# Fitting a nanobody to the surface of IroE

On the IroE protein from Cytobacillus, this nanobody covers a patch where a helix runs beside a strand, with hydrophobic side chains in the middle and charged ones around the rim. All structures and binding effects described here are computed predictions, not laboratory measurements.

Target sequence: MMGDGKVLHGEIQQWTVHSKTKQDYVISIHMPESPPPPEGYGVLYVLDGDAYFQLIKEVIRLQAKRSAKTGVSEVIIVGIGYGAKDFHSRRVFDFTPPAESDQLPLRPDGSAWGDTGGAEQFYNFIDYELKPAINKEFPVNQENQSLFGHSLGGLFTLMTMMKNPTSYQAYFACSPSIWWNGEALMQEVPAFMERFEQRHENLDIRLFLAAGGDEKEHLLIAVRKYYEKINEMEQLSVIYKEIEGENHASIIPTVLSTGLRFLR

Starting nanobody: QVQLVESGGGVVQPGRSLRLSCAASGFTFVFYVMGWYRQAPGKQRELVASIGIMFGRTNYADSVKGRFTISRDNSKNTMYLQMNSLKPEDTAVYYCAKENLTRPGVIDYWGQGTQVTVSS

The two are predicted to dock like this:
């Protein structure tokens, strides 16, 4: 009998996805070695899978062997990447809300940002297509879902939490680009805080923020400002780690162990 | 708009083989359980085989186990049914089916079908 339906534990599987909007994705999936707990596997969704999927997978593999000591559990890891050399432009579109091009600063090299404003479509792809497919295929704990993002992916992570905080139970936003579009995200914070407080539910929603101490000043000021506002909320568990000596390019490996423990 | 286009049907003698193809478009193919169903004259449509979104997850009707193999090529948005050792009772219209994303066994869309006739 061919195709008996076995799950390939410990292996990496990849899907090439041709989405309805003709954005192509390479989805990488790593299954835990151990069988699922009674409540099912946790799932960690990793933005910029091209850059971070393998790193995060290996850190979890090493630390989850000693879970009682490290606080890091085995989870299904889902990397969302592009697999293509133009992934920089694709991620800018996917991770950003609409913005007028004359309202954005130029990149440091003097070039424009290109196409923006795909964030709602990308959220819908993940929330209405990818997550349901993963939830249906694997024995997952839908109450243990996490999202990781860095830079513009960190901005998208915060936008996702603020749009629908129950989309995930934990958010790992590293060096999030809150400065984007004149800090437009900050304008949404008061409404988010009001909606979140009105829920009356005992939500276990966690946010881990991180930034390098050597980040560009405008990024660091924006992240600190965001943290100070969000930290006022009693119903949201928020941690901020600012890591001395790290910069935009070096922050992820340094903060990863702490962030993974926080996600559970 | 969703399209499912079957091909590969025909008339064959008992014991021979056919390979059906279903070309899919208008949806994110890799995320959906796909299936082959068939309907013989005067009968209700029945499941022949289904294939999950992970390689190696398949299900077959008892009447075709060991003779039919379902497969998919996600890079081509195409599902296949290899039908070996065909019998007269396999004569039917074969339909490609797209399962609902969240409700197991519920079919959202059907192809137009392709005729398979097994006769001496």
């Amino acid at each position: 009998m061919m195709g008996d339906g076995k799950v390939l534990h410990g292996e990496i599987q990849q899907w090439t996805v041709h989405s309805k909007t003709k954005q192509d994705y390479v989805i990488s999936i790593h299954m835990p070695e151990s069988p699922p707990p009674p409540e099912g596997y946790g799932v960690l969704y990793v933005l910029d899978g091209d850059a971070y999927f393998q790193l995060i997978k290996e850190v979890i593999r090493l630390q989850a062997k000693r879970s009682a000591k490290t606080g890091v559990s085995e989870v299904i890891i889902v990397g969302i990447g592009y697999g293509a050399k133009d992934f920089h432009s694709r991620r800018v579109f996917d991770f950003t809300p609409p913005a007028e091009s004359d309202q954005l600063p130029l990149r440091p090299d003097g070039s424009a940002w290109g196409d923006t404003g795909g964030a709602e479509q990308f959220y819908n792809f993940i929330d209405y297509e990818l997550k349901p497919a993963i939830n249906k295929e694997f024995p997952v704990n839908q109450e243990n879902q996490s999202l990781f993002g860095h830079s513009l992916g960190g901005l998208f992570t915060l936008m996702t939490m603020m749009k629908n905080p129950t989309s995930y139970q934990a958010y790992f936003a590293c060096s999030p680009s809150i400065w984007w579009n004149g800090e437009a995200l900050m304008q949404e914070v008061p409404a988010f805080m009001e909606r979140f407080e009105q829920r009356h539910e005992n939500l276990d929603i966690r946010l881990f923020l991180a930034a390098g101490g050597d980040e560009k000043e405008h990024l660091l000021i924006a992240v600190r400002k965001y943290y100070e506002k969000i930290n006022e909320m009693e119903q949201l568990s928020v941690i901020y780690k600012e890591i001395e000596g790290e910069n935009h390019a070096s922050i992820i490996p340094t903060v990863l162990s702490t962030g993974l423990r926080f996600l559970r | 708009q969703v399209q499912l286009v079957e091909s590969g049907g025909g008339v064959v003698q008992p014991g021979r083989s056919l390979r059906l193809s279903c070309a899919a478009s208008g949806f994110t193919f890799v995320f959906y359980v796909m299936g082959w169903y068939r309907q013989a004259p005067g009968k209700q449509r029945e499941l022949v085989a289904s294939i999950g979104i992970m390689f190696g997850r398949t299900n077959y009707a008892d009447s075709v186990k060991g003779r039919f193999t379902i497969s998919r090529d996600n890079s081509k948005n195409t599902m296949y049914l290899q039908m070996n050792s065909l019998k007269p009772e396999d004569t039917a219209v074969y339909y490609c089916a797209k399962e609902n994303l969240t409700r197991p066994g519920v079919i959202d869309y059907w192809g137009q079908g392709t005729q398979v006739t097994v006769s001496s």

Numbering is sequential along each chain, not by an antibody scheme. At the start, binder Val30, Phe31, Ile53 and Met54 gather around target Trp15. Binder Thr28 hydrogen-bonds to target Glu129, while binder Arg57 and Glu99 form salt bridges with target Glu137 and Lys136, respectively. Each mutant is compared with the working design, the best sequence so far.

## 1. G56Y + R57Y

Carrying G56Y + R57Y, the nanobody is predicted to be a weaker binder than the starting design. In CDR2, Gly56 has no steady contact, but Arg57 holds both the side chain and backbone of target Glu137. The mutant cannot be placed reliably. Losing the positive charge may hurt, as may replacing a flexible glycine.

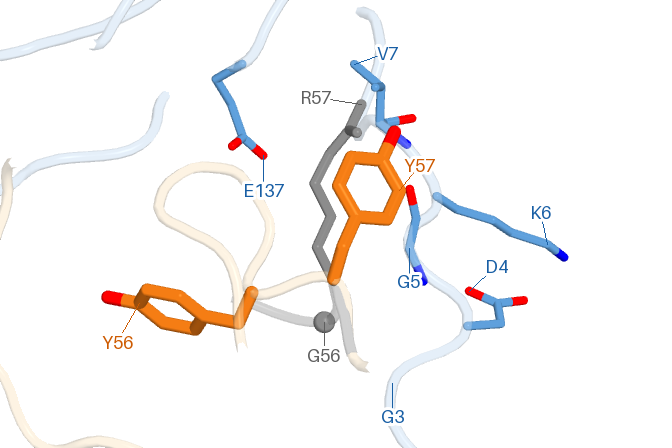
G56Y + R57Y is laid onto the earlier pose near target Gly5 and Glu137, with old side chains gray, new ones orange and target residues blue. The close-ups each come from a single predicted structure, whose polar contacts are dashed; the description keeps to bonds found in a majority of the models.

## 2. F55L

The predicted affinity conferred by F55L exceeds that of the working design. Phe55 in CDR2 only grazes target Gln13. Leucine rests against target Gly5, Glu137 and Phe138, with backbone hydrogen bonds to Gly5 and Glu137. The smaller side chain probably lets the loop settle closer. F55L is kept.

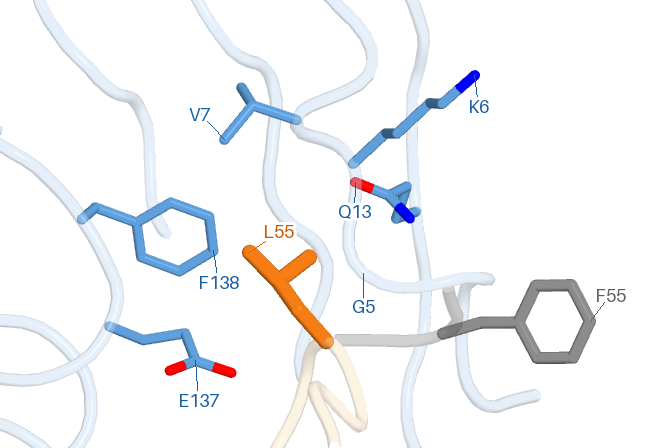
F55L is shown with target Gly5, Gln13, Glu137 and Phe138.

## 3. T28S

Carrying T28S, the nanobody is expected to bind better than the working design. Thr28 in CDR1 touches target Ser19 and hydrogen-bonds to target Glu129 and the Lys20 backbone. Serine concentrates on Glu129, adding a backbone hydrogen bond, perhaps because shedding a methyl group eases its approach. Binder Arg57 also regains its salt bridge to target Glu137. T28S is kept.

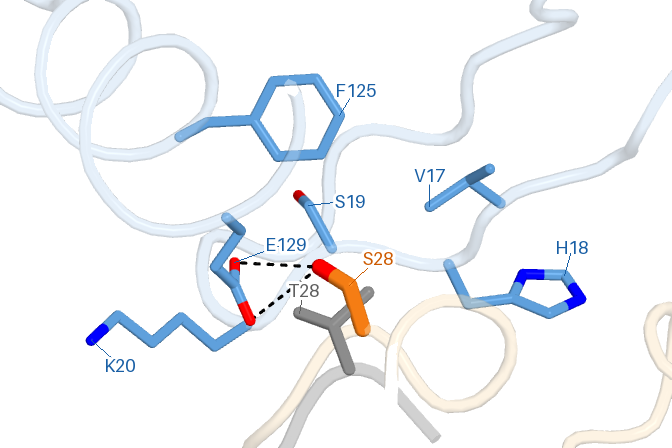
T28S is shown with target Ser19, Lys20 and Glu129.

## 4. F31L

In the presence of F31L, modelled binding appears greatly diminished. Phe31 in CDR1 lies among target Val17, Phe125, Glu129, Leu130 and Ala133. Leucine retains all but Phe125, and binder Arg57 loses its salt bridge. In this version of the loop, the shorter side chain seems unable to fill the site.

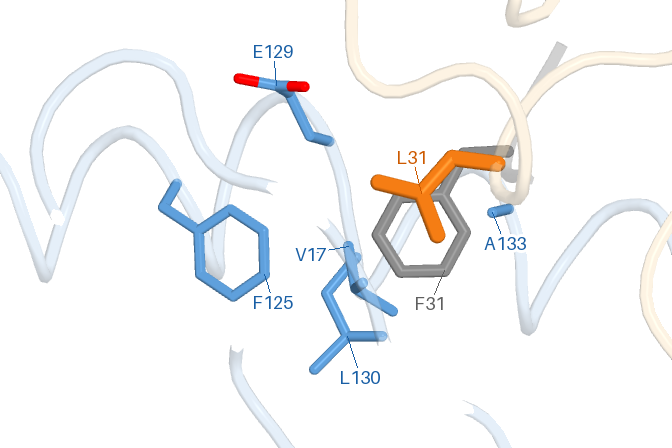
F31L is shown among target Val17, Phe125, Leu130 and Ala133.

## 5. S28N

When introduced into this binder, S28N is predicted to impair binding severely. Asparagine trades serine's hydrogen bonds with target Glu129 for one to the backbone of target His18. The longer amide apparently cannot reproduce the geometry of the small hydroxyl.

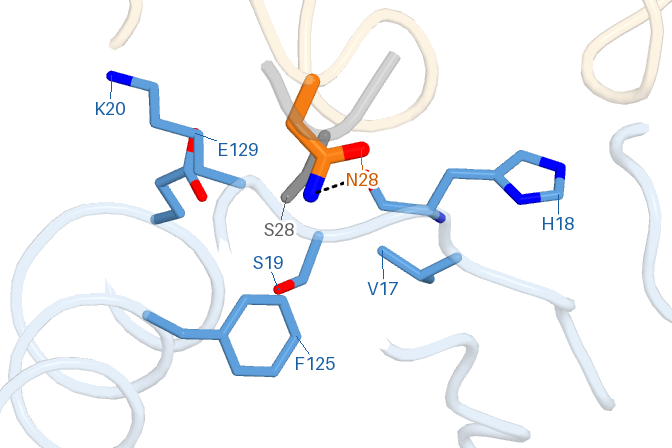
S28N is shown with target His18 and Glu129.

## 6. S28A + F31L

Carrying S28A + F31L, the nanobody is predicted to be a much weaker binder than the working design. Binder Ala28 gives up the hydrogen bonds to target Glu129 and only skims the surface, while binder Leu31 falls short of target Phe125. The binder's Arg57 salt bridge also goes. Neither change is adopted here.

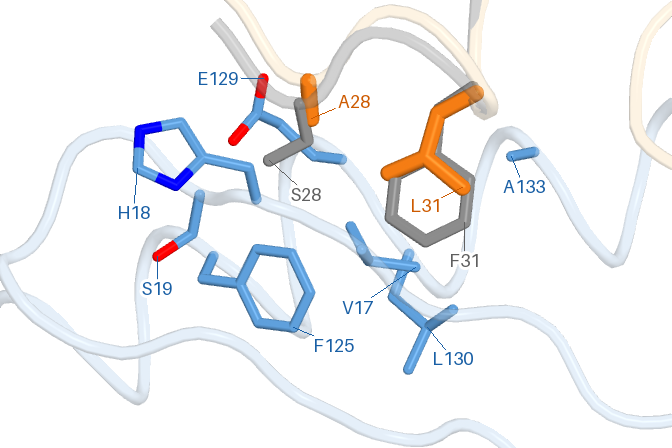
S28A + F31L is shown with target Val17, His18, Phe125 and Glu129.

## 7. S28A

The computed affinity conferred by S28A trails that of the working design by a wide margin. No dependable bound structure emerges. Alanine lacks serine's hydroxyl, which suggests that the loop, as it stands, relies on hydrogen bonding to target Glu129.

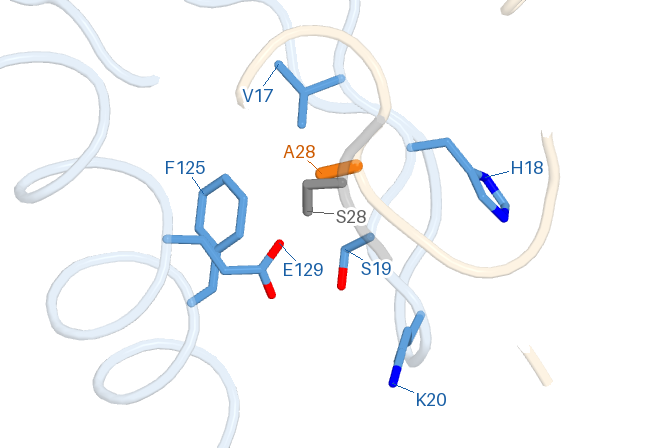
S28A is shown with target His18, Ser19 and Glu129.

## 8. F31L + Y32H

Carrying F31L + Y32H, the nanobody is expected to bind far worse than the working design. These CDR1 changes replace the ring that reaches target Phe125 and the tyrosine that hydrogen-bonds to target Glu129. The mutant's placement is uncertain, and since F31L alone is already costly, the histidine's share is unknown.

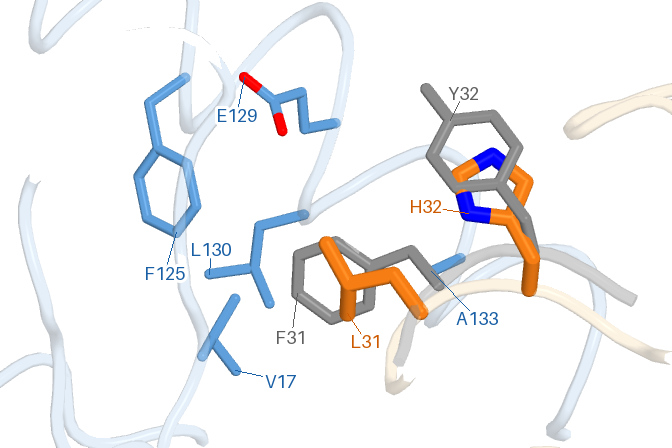
F31L + Y32H is shown with target Phe125, Glu129 and Ala133.

## 9. G26E

In the presence of G26E, predicted binding appears essentially unaffected. Glycine and glutamate at this CDR1 position both merely brush target Lys20. No salt bridge forms, possibly because the opposite charges remain well solvated at the interface's edge. The binder keeps Gly26.

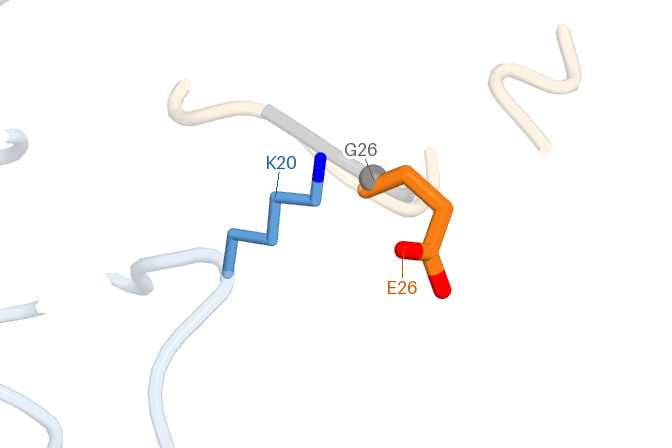
G26E is shown beside target Lys20.

## 10. L101I

When introduced into this binder, L101I impairs predicted binding. In CDR3, isoleucine preserves leucine's contact with target Pro132 and its backbone hydrogen bond to target Lys136, and also reaches target Glu129. However, binder Val30 loses target Trp15. Branching nearer the backbone may shift the nanobody at the expense of hydrophobic packing elsewhere.

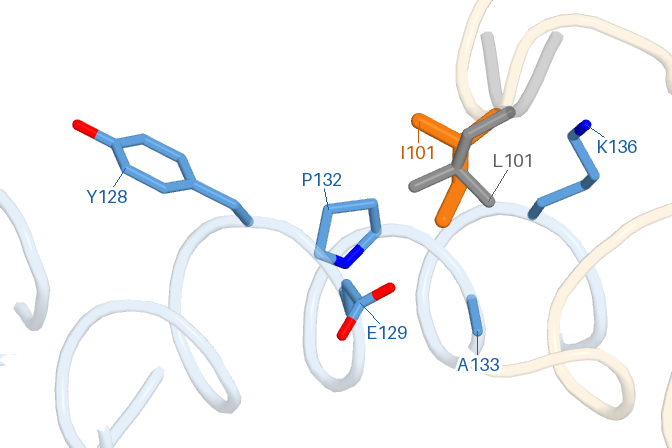
L101I is shown with target Glu129, Pro132 and Lys136.

## 11. S28Q

Carrying S28Q, the nanobody is predicted to be a far weaker binder than the working design. Its position on the target is too uncertain to assign contacts. Glutamine is plausibly too long to make serine's close hydrogen bonds with target Glu129.

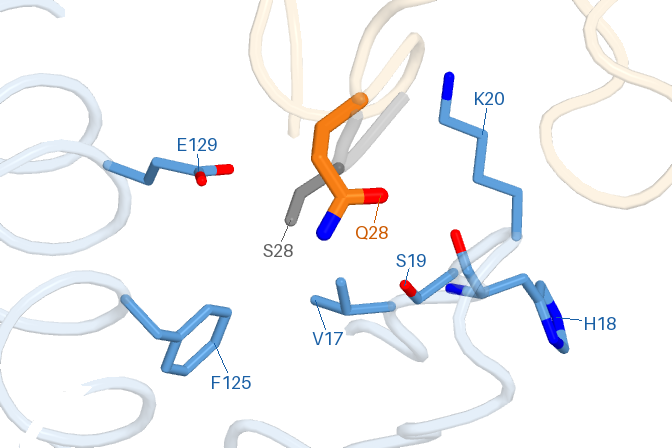
S28Q is shown with target His18, Lys20 and Glu129.

## 12. F29L

The modelled affinity conferred by F29L exceeds that of the working design. Neither side chain at this CDR1 position makes lasting contact with the target. Binder Ser28 gains a hydrogen bond to the backbone of target His18, while binder Glu99 loses its salt bridge to target Lys136. These contacts do not clearly explain the gain, though leucine may reshape the loop from within. F29L is kept.

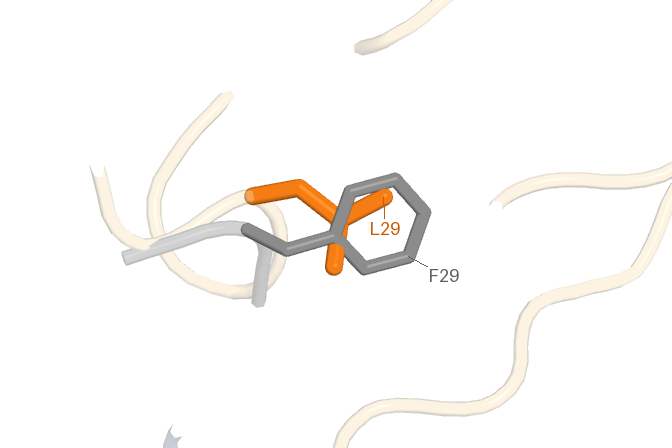
F29L is shown with no target residue close enough to draw.

## 13. S28A + F31L

Carrying S28A + F31L, the nanobody is now expected to bind better than the working design. Binder Ala28 exchanges serine's hydrogen bonds for packing against target Val17 and His18. Binder Leu31 keeps all of phenylalanine's partners, including target Phe125. The binder's Glu99 salt bridge returns, although its Met54 loses some packing.

Mutant 6 differs from this one only in lacking F29L. Binder Leu29 therefore seems to position the loop so that the smaller side chains fit. Both changes are kept, and their separate contributions here are unknown.

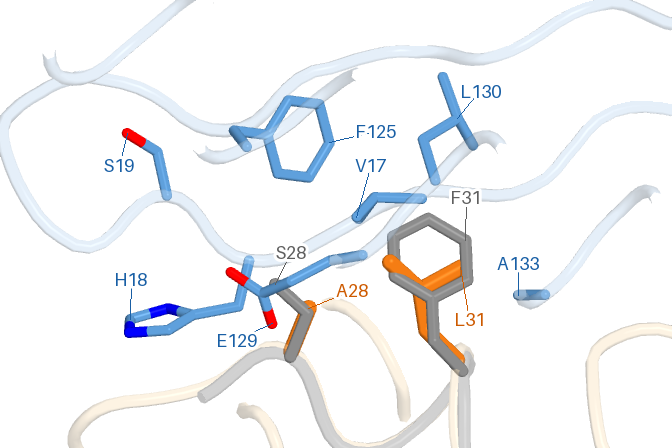
S28A + F31L is shown with target Val17, His18, Phe125 and Leu130.

## 14. V30L

In the presence of V30L, computed binding appears diminished. Like valine, leucine at this CDR1 position lies against target Trp15 and Val17. Elsewhere, binder Ala28, Asn74 and Leu101 lose target Val17, Thr16 and Ala133, respectively. The added bulk may prop the surfaces apart.

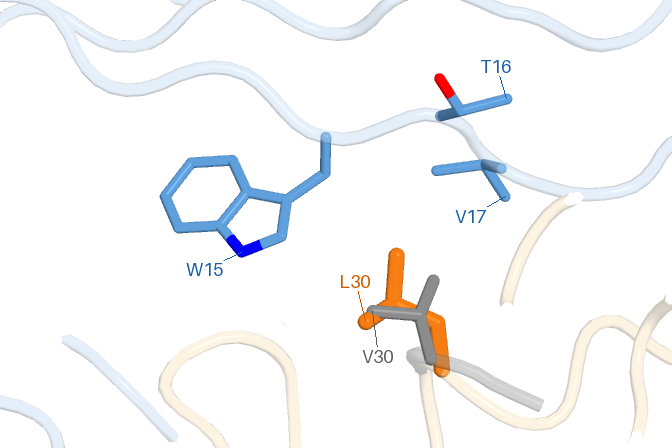
V30L is shown with target Trp15, Thr16 and Val17.

## 15. G56K

When introduced into this binder, G56K is predicted to impair binding sharply. Gly56 in CDR2 scarcely meets target Glu137, and lysine only grazes target Met2 and Gly5. Binder Ala28 and Leu101 both lose packing. Glycine may permit a turn that larger residues strain, which would also fit mutant 1.

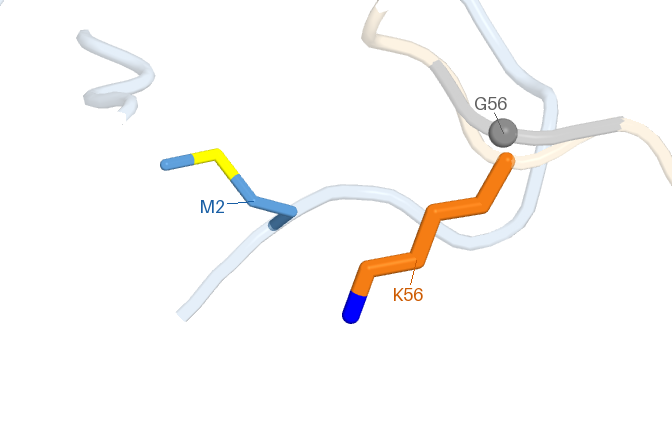
G56K is shown beside target Met2.

## 16. A28F

Carrying A28F, the nanobody is predicted to be a much weaker binder than the working design. Phenylalanine keeps alanine's contacts and adds target Ser19, Lys22, Tyr25 and Phe125. Yet binder Leu31 loses target Val17, and binder Asn74 loses target Thr16. The ring probably wins its contacts by displacing well-seated neighbours.

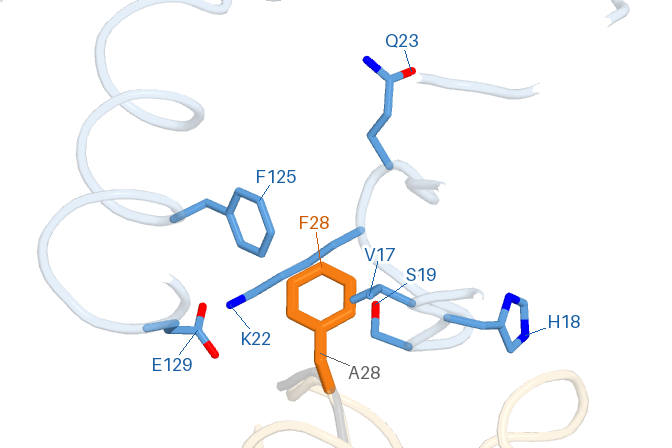
A28F is shown with target Val17, Ser19, Lys22 and Phe125.

## What IroE wants from a binder

The best design is mutant 13, which combines S28A + F31L with the earlier changes to give T28A + F29L + F31L + F55L overall. It is predicted to bind far better than the start, and its interface is modelled with confidence.

Final sequence: QVQLVESGGGVVQPGRSLRLSCAASGFALVLYVMGWYRQAPGKQRELVASIGIMLGRTNYADSVKGRFTISRDNSKNTMYLQMNSLKPEDTAVYYCAKENLTRPGVIDYWGQGTQVTVSS

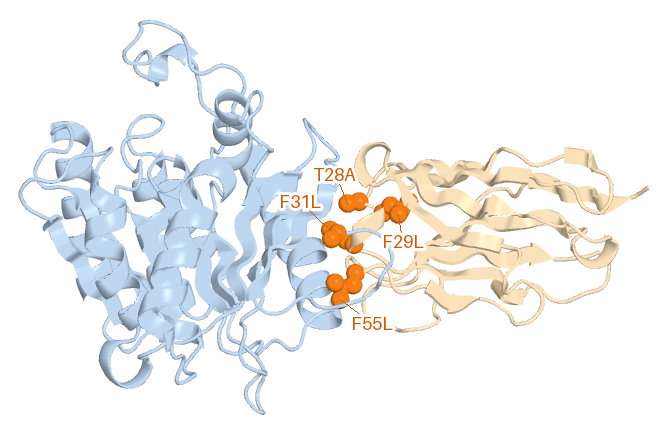
The whole final complex shows the target in pale blue and the binder in pale orange, with side chains that differ from the start as orange spheres.

The predictions favor a compact, hydrophobic CDR1. Binder Ala28 and Val30 lie along the target's Trp15 to His18 stretch, while binder Leu31 reaches target Phe125 and Leu130. The alanine and leucine pair is favored only alongside binder Leu29; with Phe29, the preference is for Ser28 and Phe31. In CDR2, the favored arrangement is Leu55 against target Gly5, Glu137 and Phe138, followed by glycine. In CDR3, leucine is preferred to isoleucine at position 101, over target Pro132.

Polar partners line the target helix: binder Tyr32 meets target Glu129, binder Arg57 meets target Glu137, and binder Glu99 meets target Lys136, though none of these binder residues is changed alone. The predictions argue against amides or a bulky ring at binder position 28, extra bulk at 30 and large replacements for Gly56. An added contact is worth little if it unseats the rest of the interface.